# Changing a nanobody against a bacterial tRNA-binding protein

The target is a bacterial tRNA-binding domain-containing protein.

Target sequence: MGTVSFEEFSRIEMRVGKVESVEDHPGADKLYILRVNIGDRTIQTVAGLKPYMNREALKGRLVTVVVNLEPAMLRGVRSEGMILAAQEGERVVLLVPDGEIGAGARIR

Starting nanobody, numbered sequentially along its chain: QVQLVESGGGLVQAGGSLRLSCAASGRIDSSYAIGWFRQAPGKEREFVAAIRWSSGSTYYADSVKGRFTISRDNAKNTVYLQMNSLKPEDTAVYYCAAILIRYLVLRSDDVVEYWGQGTQVTVSS

A model of the two together, with the target as the first chain:
Amino acid sequence: MGTVSFEEFSRIEMRVGKVESVEDHPGADKLYILRVNIGDRTIQTVAGLKPYMNREALKGRLVTVVVNLEPAMLRGVRSEGMILAAQEGERVVLLVPDGEIGAGARIR
Amino acid sequence: QVQLVESGGGLVQAGGSLRLSCAASGRIDSSYAIGWFRQAPGKEREFVAAIRWSSGSTYYADSVKGRFTISRDNAKNTVYLQMNSLKPEDTAVYYCAAILIRYLVLRSDDVVEYWGQGTQVTVSS
């Protein structure tokens, strides 16, 4: 496994986000479309979280988001950014702030 | 556009080995993991293994850990699945899959962008 420079890492921008809405993806059984407040704006992101958590567990939740990815069309839906999660075997859990903090907080 | 072609399937006795190959045509980059799903008759398609194209990080289903090894040859745009210590329950059609990694997780068949046609693996007792 290779390394990355601090300069490479520093180009990635991450924020605390707050999940405002979660909808089922119309073209896929296991994808959600999430709208996430990242402080200065709300972004839309597509993520394969449906098998692991329900919409109620996601709404209003603080999450960790990479916010400067190039947008992509994912199964016909525009996706911006990426919510971060840890995966171990069949377990998927979100990376979240350890304490109280607001949407838009910068992650370093 | 990516096309995936599997090869190397066949009939083998329990305890034996097979090596599957997945040749990719088209552009493969850091956006993808390449991996394998399998489907036994009457069952849902299940994740087997994947390798991230850029980093080489590997992921395995618990049922195959220690017995299967996934690897890649970037020069040939090919991913290999070495299957050792095969069991009758490994009998399935094995599908090569190209998975967009920004979907967050690599194990759902909904996150597969491109599928191969599949290759049959039959493990006899």
């Amino acid at each position: 496994m290779g390394t990355v420079s601090f300069e490479e890492f520093s180009r990635i921008e991450m924020r605390v986000g707050k999940v405002e809405s979660v909808e089922d993806h119309p073209g896929a059984d296991k994808l959600y479309i999430l709208r996430v407040n990242i402080g200065d704006r709300t972004i839309q992101t597509v993520a394969g979280l449906k098998p692991y958590m329900n919409r109620e567990a996601l709404k209003g939740r603080l999450v960790t988001v990479v916010v400067n990815l190039e947008p992509a069309m994912l199964r016909g839906v525009r996706s911006e950014g990426m919510i971060l999660a840890a995966q171990e075997g069949e377990r998927v859990v979100l990376l979240v702030p350890d304490g109280e903090i607001g949407a838009g907080a910068r992650i370093r | 556009q990516v096309q995936l072609v599997e090869s190397g399937g066949g009939l083998v006795q329990a305890g034996g080995s097979l090596r599957l190959s997945c040749a990719a045509s088209g552009r493969i980059d850091s956006s993808y993991a390449i991996g394998w799903f399998r489907q036994a008759p009457g069952k849902e398609r299940e994740f087997v293994a994947a390798i991230r194209w850029s980093s080489g990080s590997t992921y395995y289903a618990d049922s195959v850990k220690g017995r299967f090894t996934i690897s890649r040859d970037n020069a040939k745009n090919t991913v290999y699945l070495q299957m050792n210590s095969l069991k009758p329950e490994d009998t399935a059609v094995y599908y090569c899959a190209a998975i967009l990694i920004r979907y967050l997780v690599l194990r759902s068949d909904d996150v597969v962008e491109y599928w191969g046609q599949g290759t049959q693996v039959t493990v006899s007792s």

Every structure and outcome here is a computed prediction, not a measurement.

## CDR3 and the target's loops

Problem: Identify the impact of D110->E on this binder's predicted binding strength.

Solution: Predicted strength is essentially unaffected, so the starting design remains the running best. Binder D110 lies against target A28, K30 and L31 and hydrogen-bonds to the backbone of D29 and K30. Glutamate keeps those bonds, but loses L31 and sits near the like-charged D29. As the binder shifts, its R102 trades the backbone of target E70 for that of G81. Gains and losses seem to cancel.

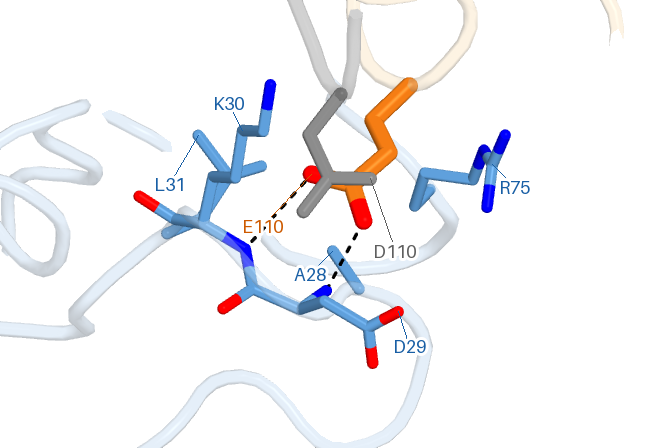
D110->E beside target A28, D29, K30, L31 and R75, with the old side chain gray, the new one orange and target residues blue. Here and below, any dashes link polar atoms that lie close in one sampled model; some don't hold up in repeat predictions, and the text doesn't count them.

Problem: Does R102->I bring about stronger predicted binding than that of the running best?

Solution: No, predicted binding weakens. Binder R102 rests against target L69 and A72 and hydrogen-bonds to the E70 backbone. The mutant cannot be placed reliably, perhaps because isoleucine lacks arginine's reach and polar tip.

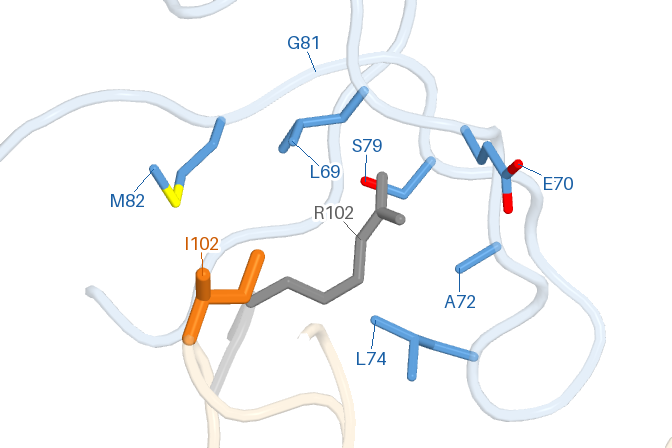
R102->I with target L69, E70, A72 and L74.

Problem: State whether D110->S is favourable or unfavourable for predicted binding.

Solution: Unfavourable, and the mutant's position is uncertain. Serine is short and uncharged, so it probably cannot replace the carboxylate's hold on the backbone of target D29 and K30.

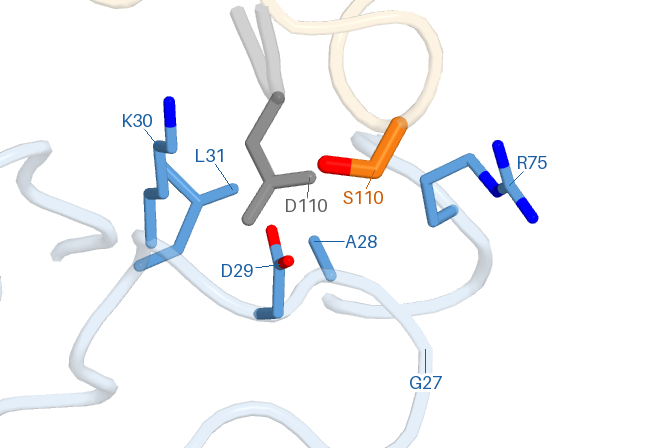
D110->S with target A28, D29, K30 and L31.

Problem: Does Y103->L undermine what the running best is predicted to do well?

Solution: No, it keeps pace in the prediction, though it is not carried forward. Binder Y103 touches target L74 and bonds backbone to backbone with G48. Leucine keeps both and adds target L31 and V46, while binder R102 loses target A72. This greasy patch apparently needs no aromatic ring.

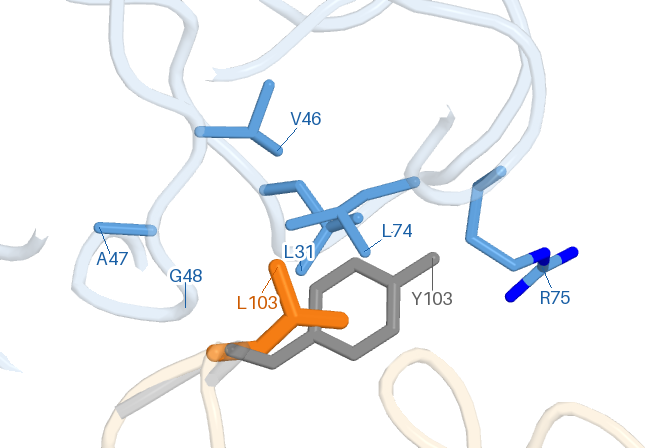
Y103->L with target L31, V46, G48 and L74.

Problem: Identify the impact of Y103->R/D110->E on predicted binding strength.

Solution: Predicted strength falls sharply, and no dependable arrangement emerges. D110->E alone is neutral, so suspicion falls on the arginine, which would bring a charge to the hydrophobic patch around target L74.

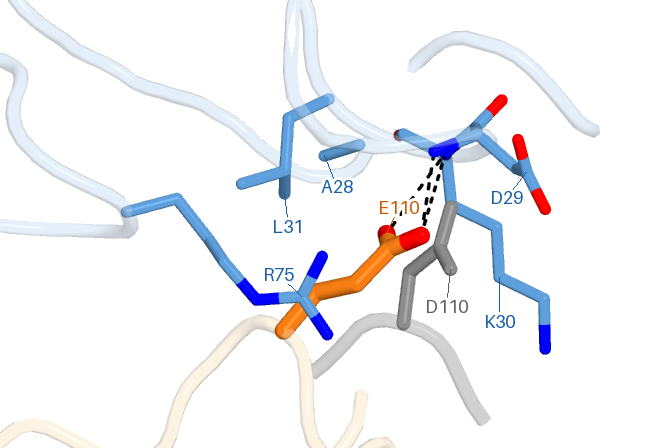
The D110->E change with target D29, K30 and R75.

Problem: Does D110->Y give stronger predicted binding than the running best?

Solution: No, predicted binding is far weaker, with no trustworthy placement. A bulky, uncharged ring seems a poor substitute for a carboxylate tucked against the backbone of target D29 and K30.

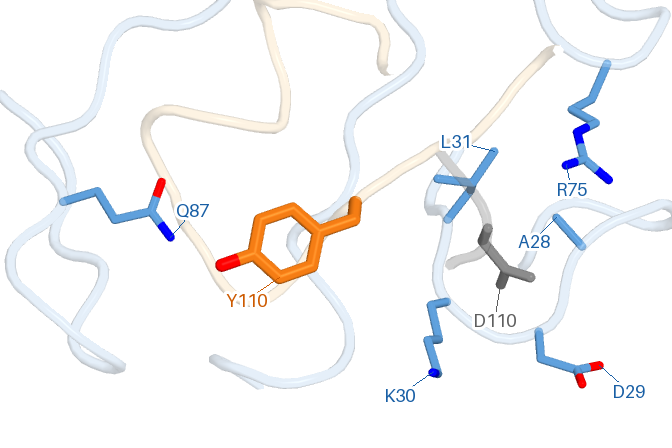
D110->Y, overlaid on the earlier pose, with target D29, K30, L31 and R75.

Problem: State whether S108->Q/D110->M is favourable or unfavourable for predicted binding.

Solution: Strongly unfavourable; the modelled complex becomes unreliable. Binder S108 touches target K30, and glutamine is bulkier there, while methionine cannot reproduce the hydrogen bonds of binder D110. Either change could be responsible.

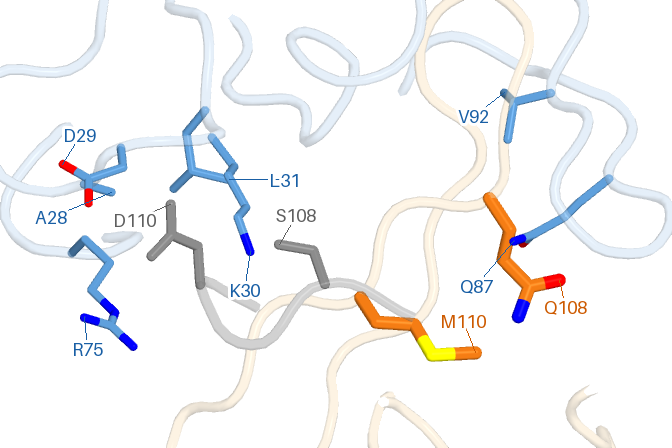
S108->Q/D110->M, overlaid on the earlier pose, with target D29, K30, L31 and Q87.

Problem: Does R102->P/D110->N undermine the running best's predicted binding?

Solution: Yes, severely, and the mutant finds no convincing position. Proline removes the side chain that reaches the target's E70 backbone and stiffens CDR3. Asparagine keeps aspartate's shape but drops its charge. Their effects cannot be separated.

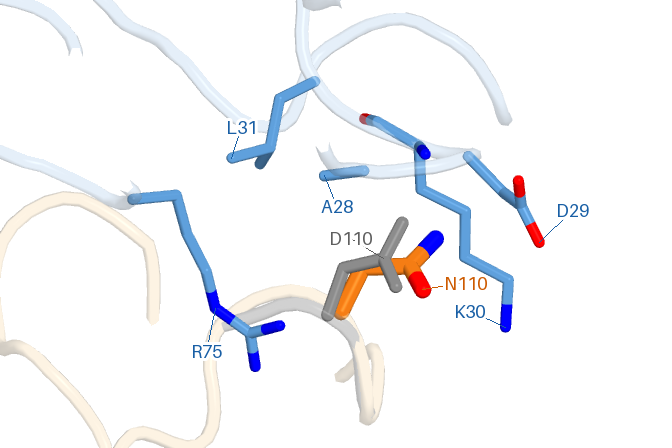
The D110->N change, overlaid on the earlier pose, with target D29, K30 and R75.

Problem: Identify the impact of D110->K on predicted binding strength.

Solution: Predicted strength decreases greatly, and the docking is uncertain. Backbone NH groups, like those of target D29 and K30, suit a hydrogen-bond acceptor. Lysine is a donor, and would also bring positive charge near target K30 and R75.

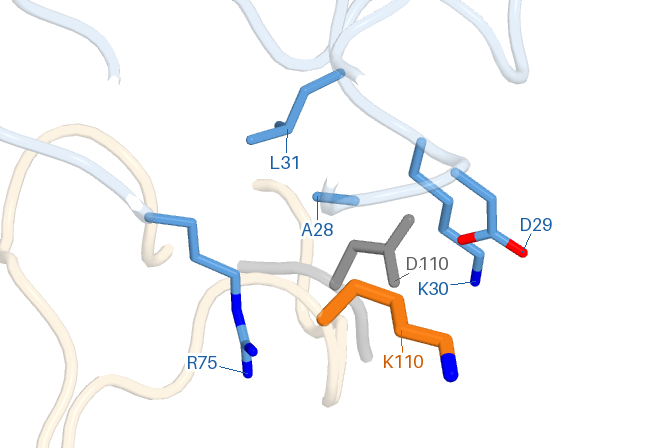
D110->K with target D29, K30, L31 and R75.

Problem: Does S108->T/D110->N bring about stronger predicted binding?

Solution: No, it is expected to be much weaker, and no credible complex forms. Threonine adds only a methyl group beside target K30, so the lost charge at binder position 110 is the likelier cause, although neither change is tested alone.

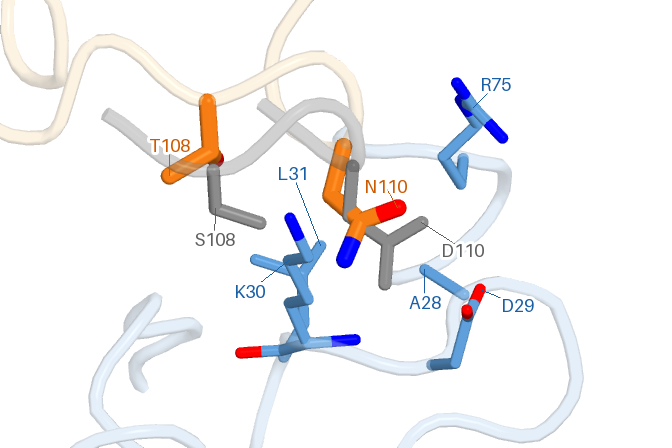
S108->T/D110->N with target A28, D29, K30 and R75.

## The middle of CDR3

Problem: State whether L106->I is favourable or unfavourable for predicted binding.

Solution: Favourable, and this mutant becomes the running best. Binder L106 only grazes target Q87, and isoleucine makes no consistent contact. Binder R102, L104 and V105 even lose target A72, L84 and Y52, respectively. The contacts do not explain the gain; a beta-branched residue might steady the loop.

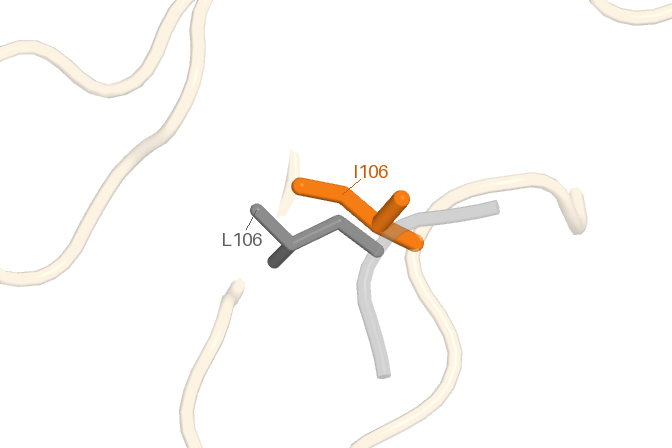
L106->I, with no target residue near enough to draw.

Problem: Does V105->G undermine what the running best is predicted to do well?

Solution: Yes, predicted binding suffers. Binder V105 leans on target G48, whereas glycine has no lasting contact. The binder moves: its Y103 gains a hydrogen bond to target S79 but loses the backbone bond to G48, and its L104 leaves target L49 and A85. Valine plausibly holds this stretch in register.

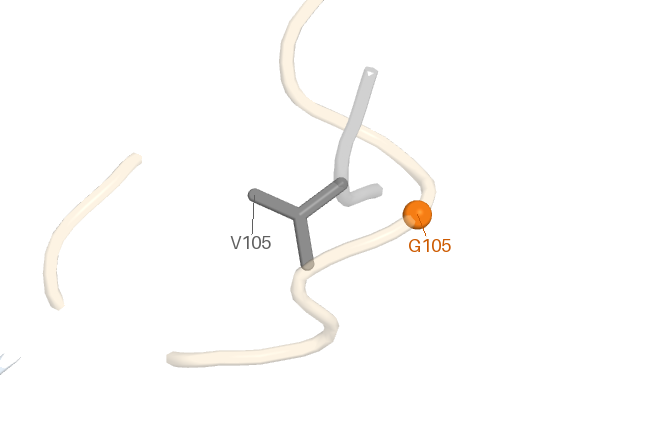
V105->G, with the old binder overlaid on the new pose and no target residue near enough to draw.

## Charged and hydrophobic sites along CDR3

Problem: Identify the impact of D110->R on predicted binding strength.

Solution: Predicted strength drops steeply, leaving the binder's location in doubt. As with lysine, a long, positive donor probably cannot take over aspartate's bonds to the backbone of target D29 and K30.

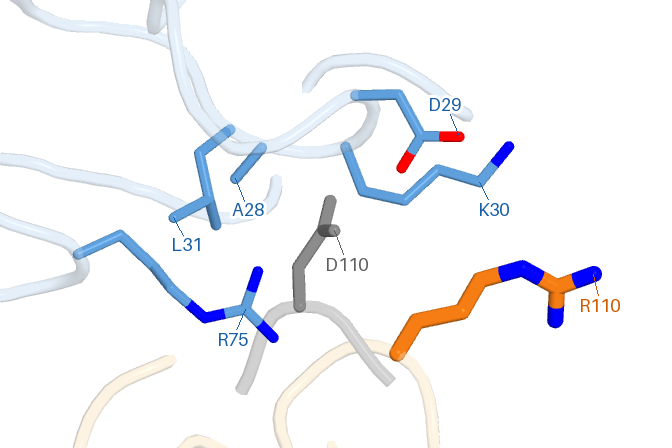
D110->R with target D29, K30, L31 and R75.

Problem: Does Y103->D/R107->Y give stronger predicted binding than the running best?

Solution: No, predicted binding weakens greatly, without a reliable placement. Aspartate would put a charge where binder Y103 meets hydrophobic target V46 and L74. Replacing binder R107 also removes a salt bridge to target E90. The first resembles the earlier Y103->R change, but neither is isolated.

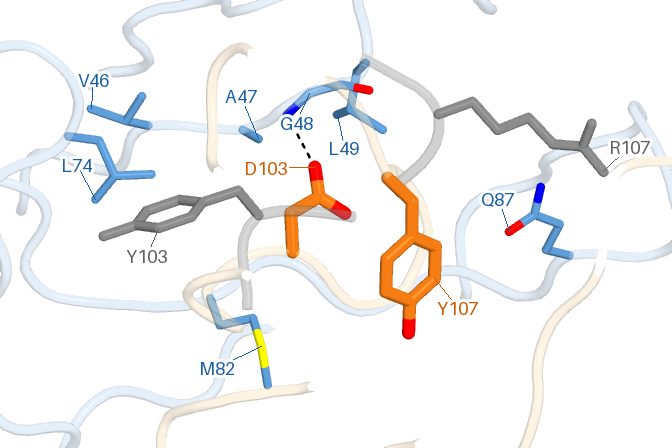
Y103->D/R107->Y with target V46, G48, L74 and Q87.

Problem: State whether V105->G/D110->E is favourable or unfavourable for predicted binding.

Solution: Unfavourable. Glutamate preserves the bonds to the target's D29 and K30 backbone, but glycine gives up target G48 and merely brushes Q87. The binder slides again, its Y103 losing the G48 backbone bond and its L104 losing target L49. This echoes V105->G alone, implicating the glycine.

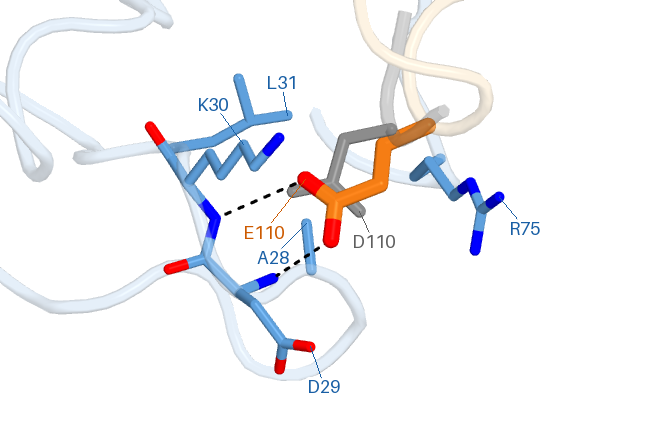
The D110->E change with target A28, D29, K30 and R75.

Problem: Does R107->S/D110->E undermine the running best's predicted binding?

Solution: No, the prediction improves, and both changes join L106->I in the running best. Binder position 107 exchanges its salt bridge with target E90 for hydrogen bonds to Y52 and Q87, while glutamate keeps aspartate's hydrogen bonds. Binder D62, in the framework, gains a salt bridge with target R91; binder R102 reaches the target's S79 backbone, and binder Y103 meets target L31. A small hydroxyl may let the loop settle better, but serine is never tested alone.

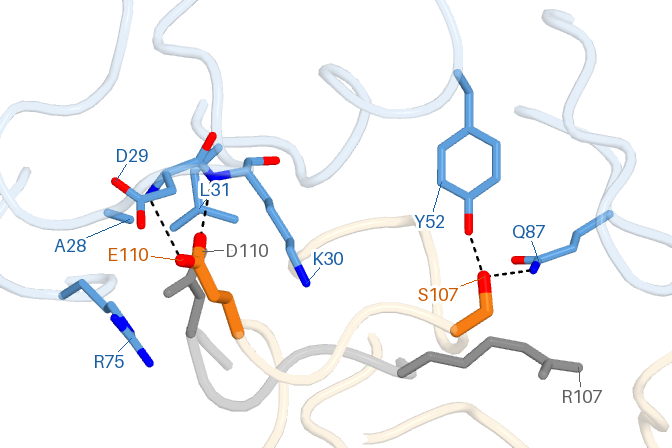
R107->S/D110->E with target D29, K30, Y52, R75 and Q87.

## The hydrophobic stretch of CDR3 and its neighbours

Problem: Identify the impact of I101->M/L104->V on predicted binding strength.

Solution: Predicted strength increases, and both changes enter the running best. Binder position 101 only skims target M82, before and after. Binder L104 spreads over target A47, L49, I83, L84 and A85, whereas valine touches just A47 and M82. Reduced contact does not explain the gain, and neither change can take sole credit.

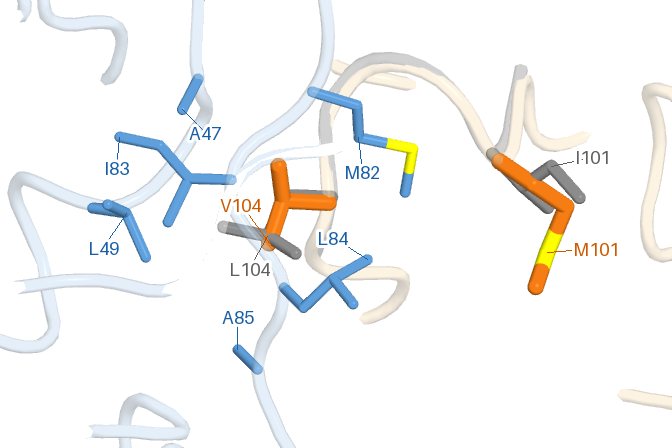
I101->M/L104->V with target A47, L49, M82, I83, L84 and A85.

Problem: Does V105->W/S108->D bring about stronger predicted binding than that of the running best?

Solution: No, predicted binding is far weaker, and the mutant cannot be positioned with confidence. Binder V105 fits against target G48, Y52 and V92, where tryptophan may be too large. Binder S108 lightly touches target K30 and Y52; aspartate there would add a third consecutive acid to CDR3. Either could contribute.

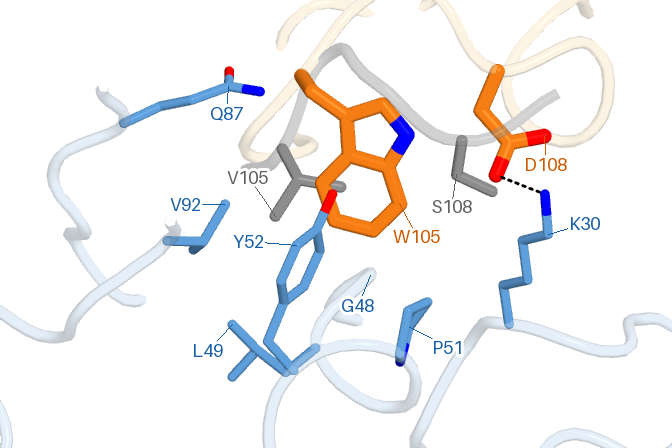
V105->W/S108->D with target K30, G48, Y52 and V92.

## What this target wants from a binder

The best design carries I101->M/L104->V/L106->I/R107->S/D110->E. It is predicted to bind far better than the start, with a confidently modelled interface.

Final sequence: QVQLVESGGGLVQAGGSLRLSCAASGRIDSSYAIGWFRQAPGKEREFVAAIRWSSGSTYYADSVKGRFTISRDNAKNTVYLQMNSLKPEDTAVYYCAAILMRYVVISSDEVVEYWGQGTQVTVSS

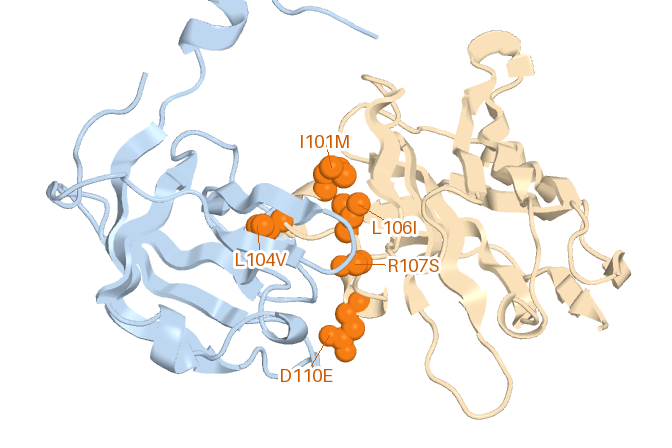
The final complex, with the target pale blue, the binder pale orange and side chains that differ from the start as orange spheres.

The predictions favour an acid, aspartate or glutamate, at binder position 110, hydrogen-bonding to the backbone of target D29 and K30. Every mutant with anything else there fares worse. Nearby, binder D109 and framework E44 form salt bridges with target K30.

They also favour a hydrophobic run in CDR3. Binder position 103 takes tyrosine or leucine against target L31, V46 and L74, with its backbone bonded to G48. Valine serves at binder 104 beside target A47 and M82, though it arrives only together with M101. At binder 105, valine fits target G48, Y52 and V92.

Around that run, the predictions favour arginine at binder 102, reaching the backbone of target E70 and S79, and isoleucine at 106, whose backbone bonds to target Q87 in the final model. Serine at binder 107 suits target Y52 and Q87, so the salt bridge to E90 appears dispensable.

The predictions argue against losing the acid at binder 110, isoleucine at 102 and glycine at 105. On the weaker evidence of paired changes, they also discourage charge at 103, proline at 102, tryptophan at 105 and replacing S108.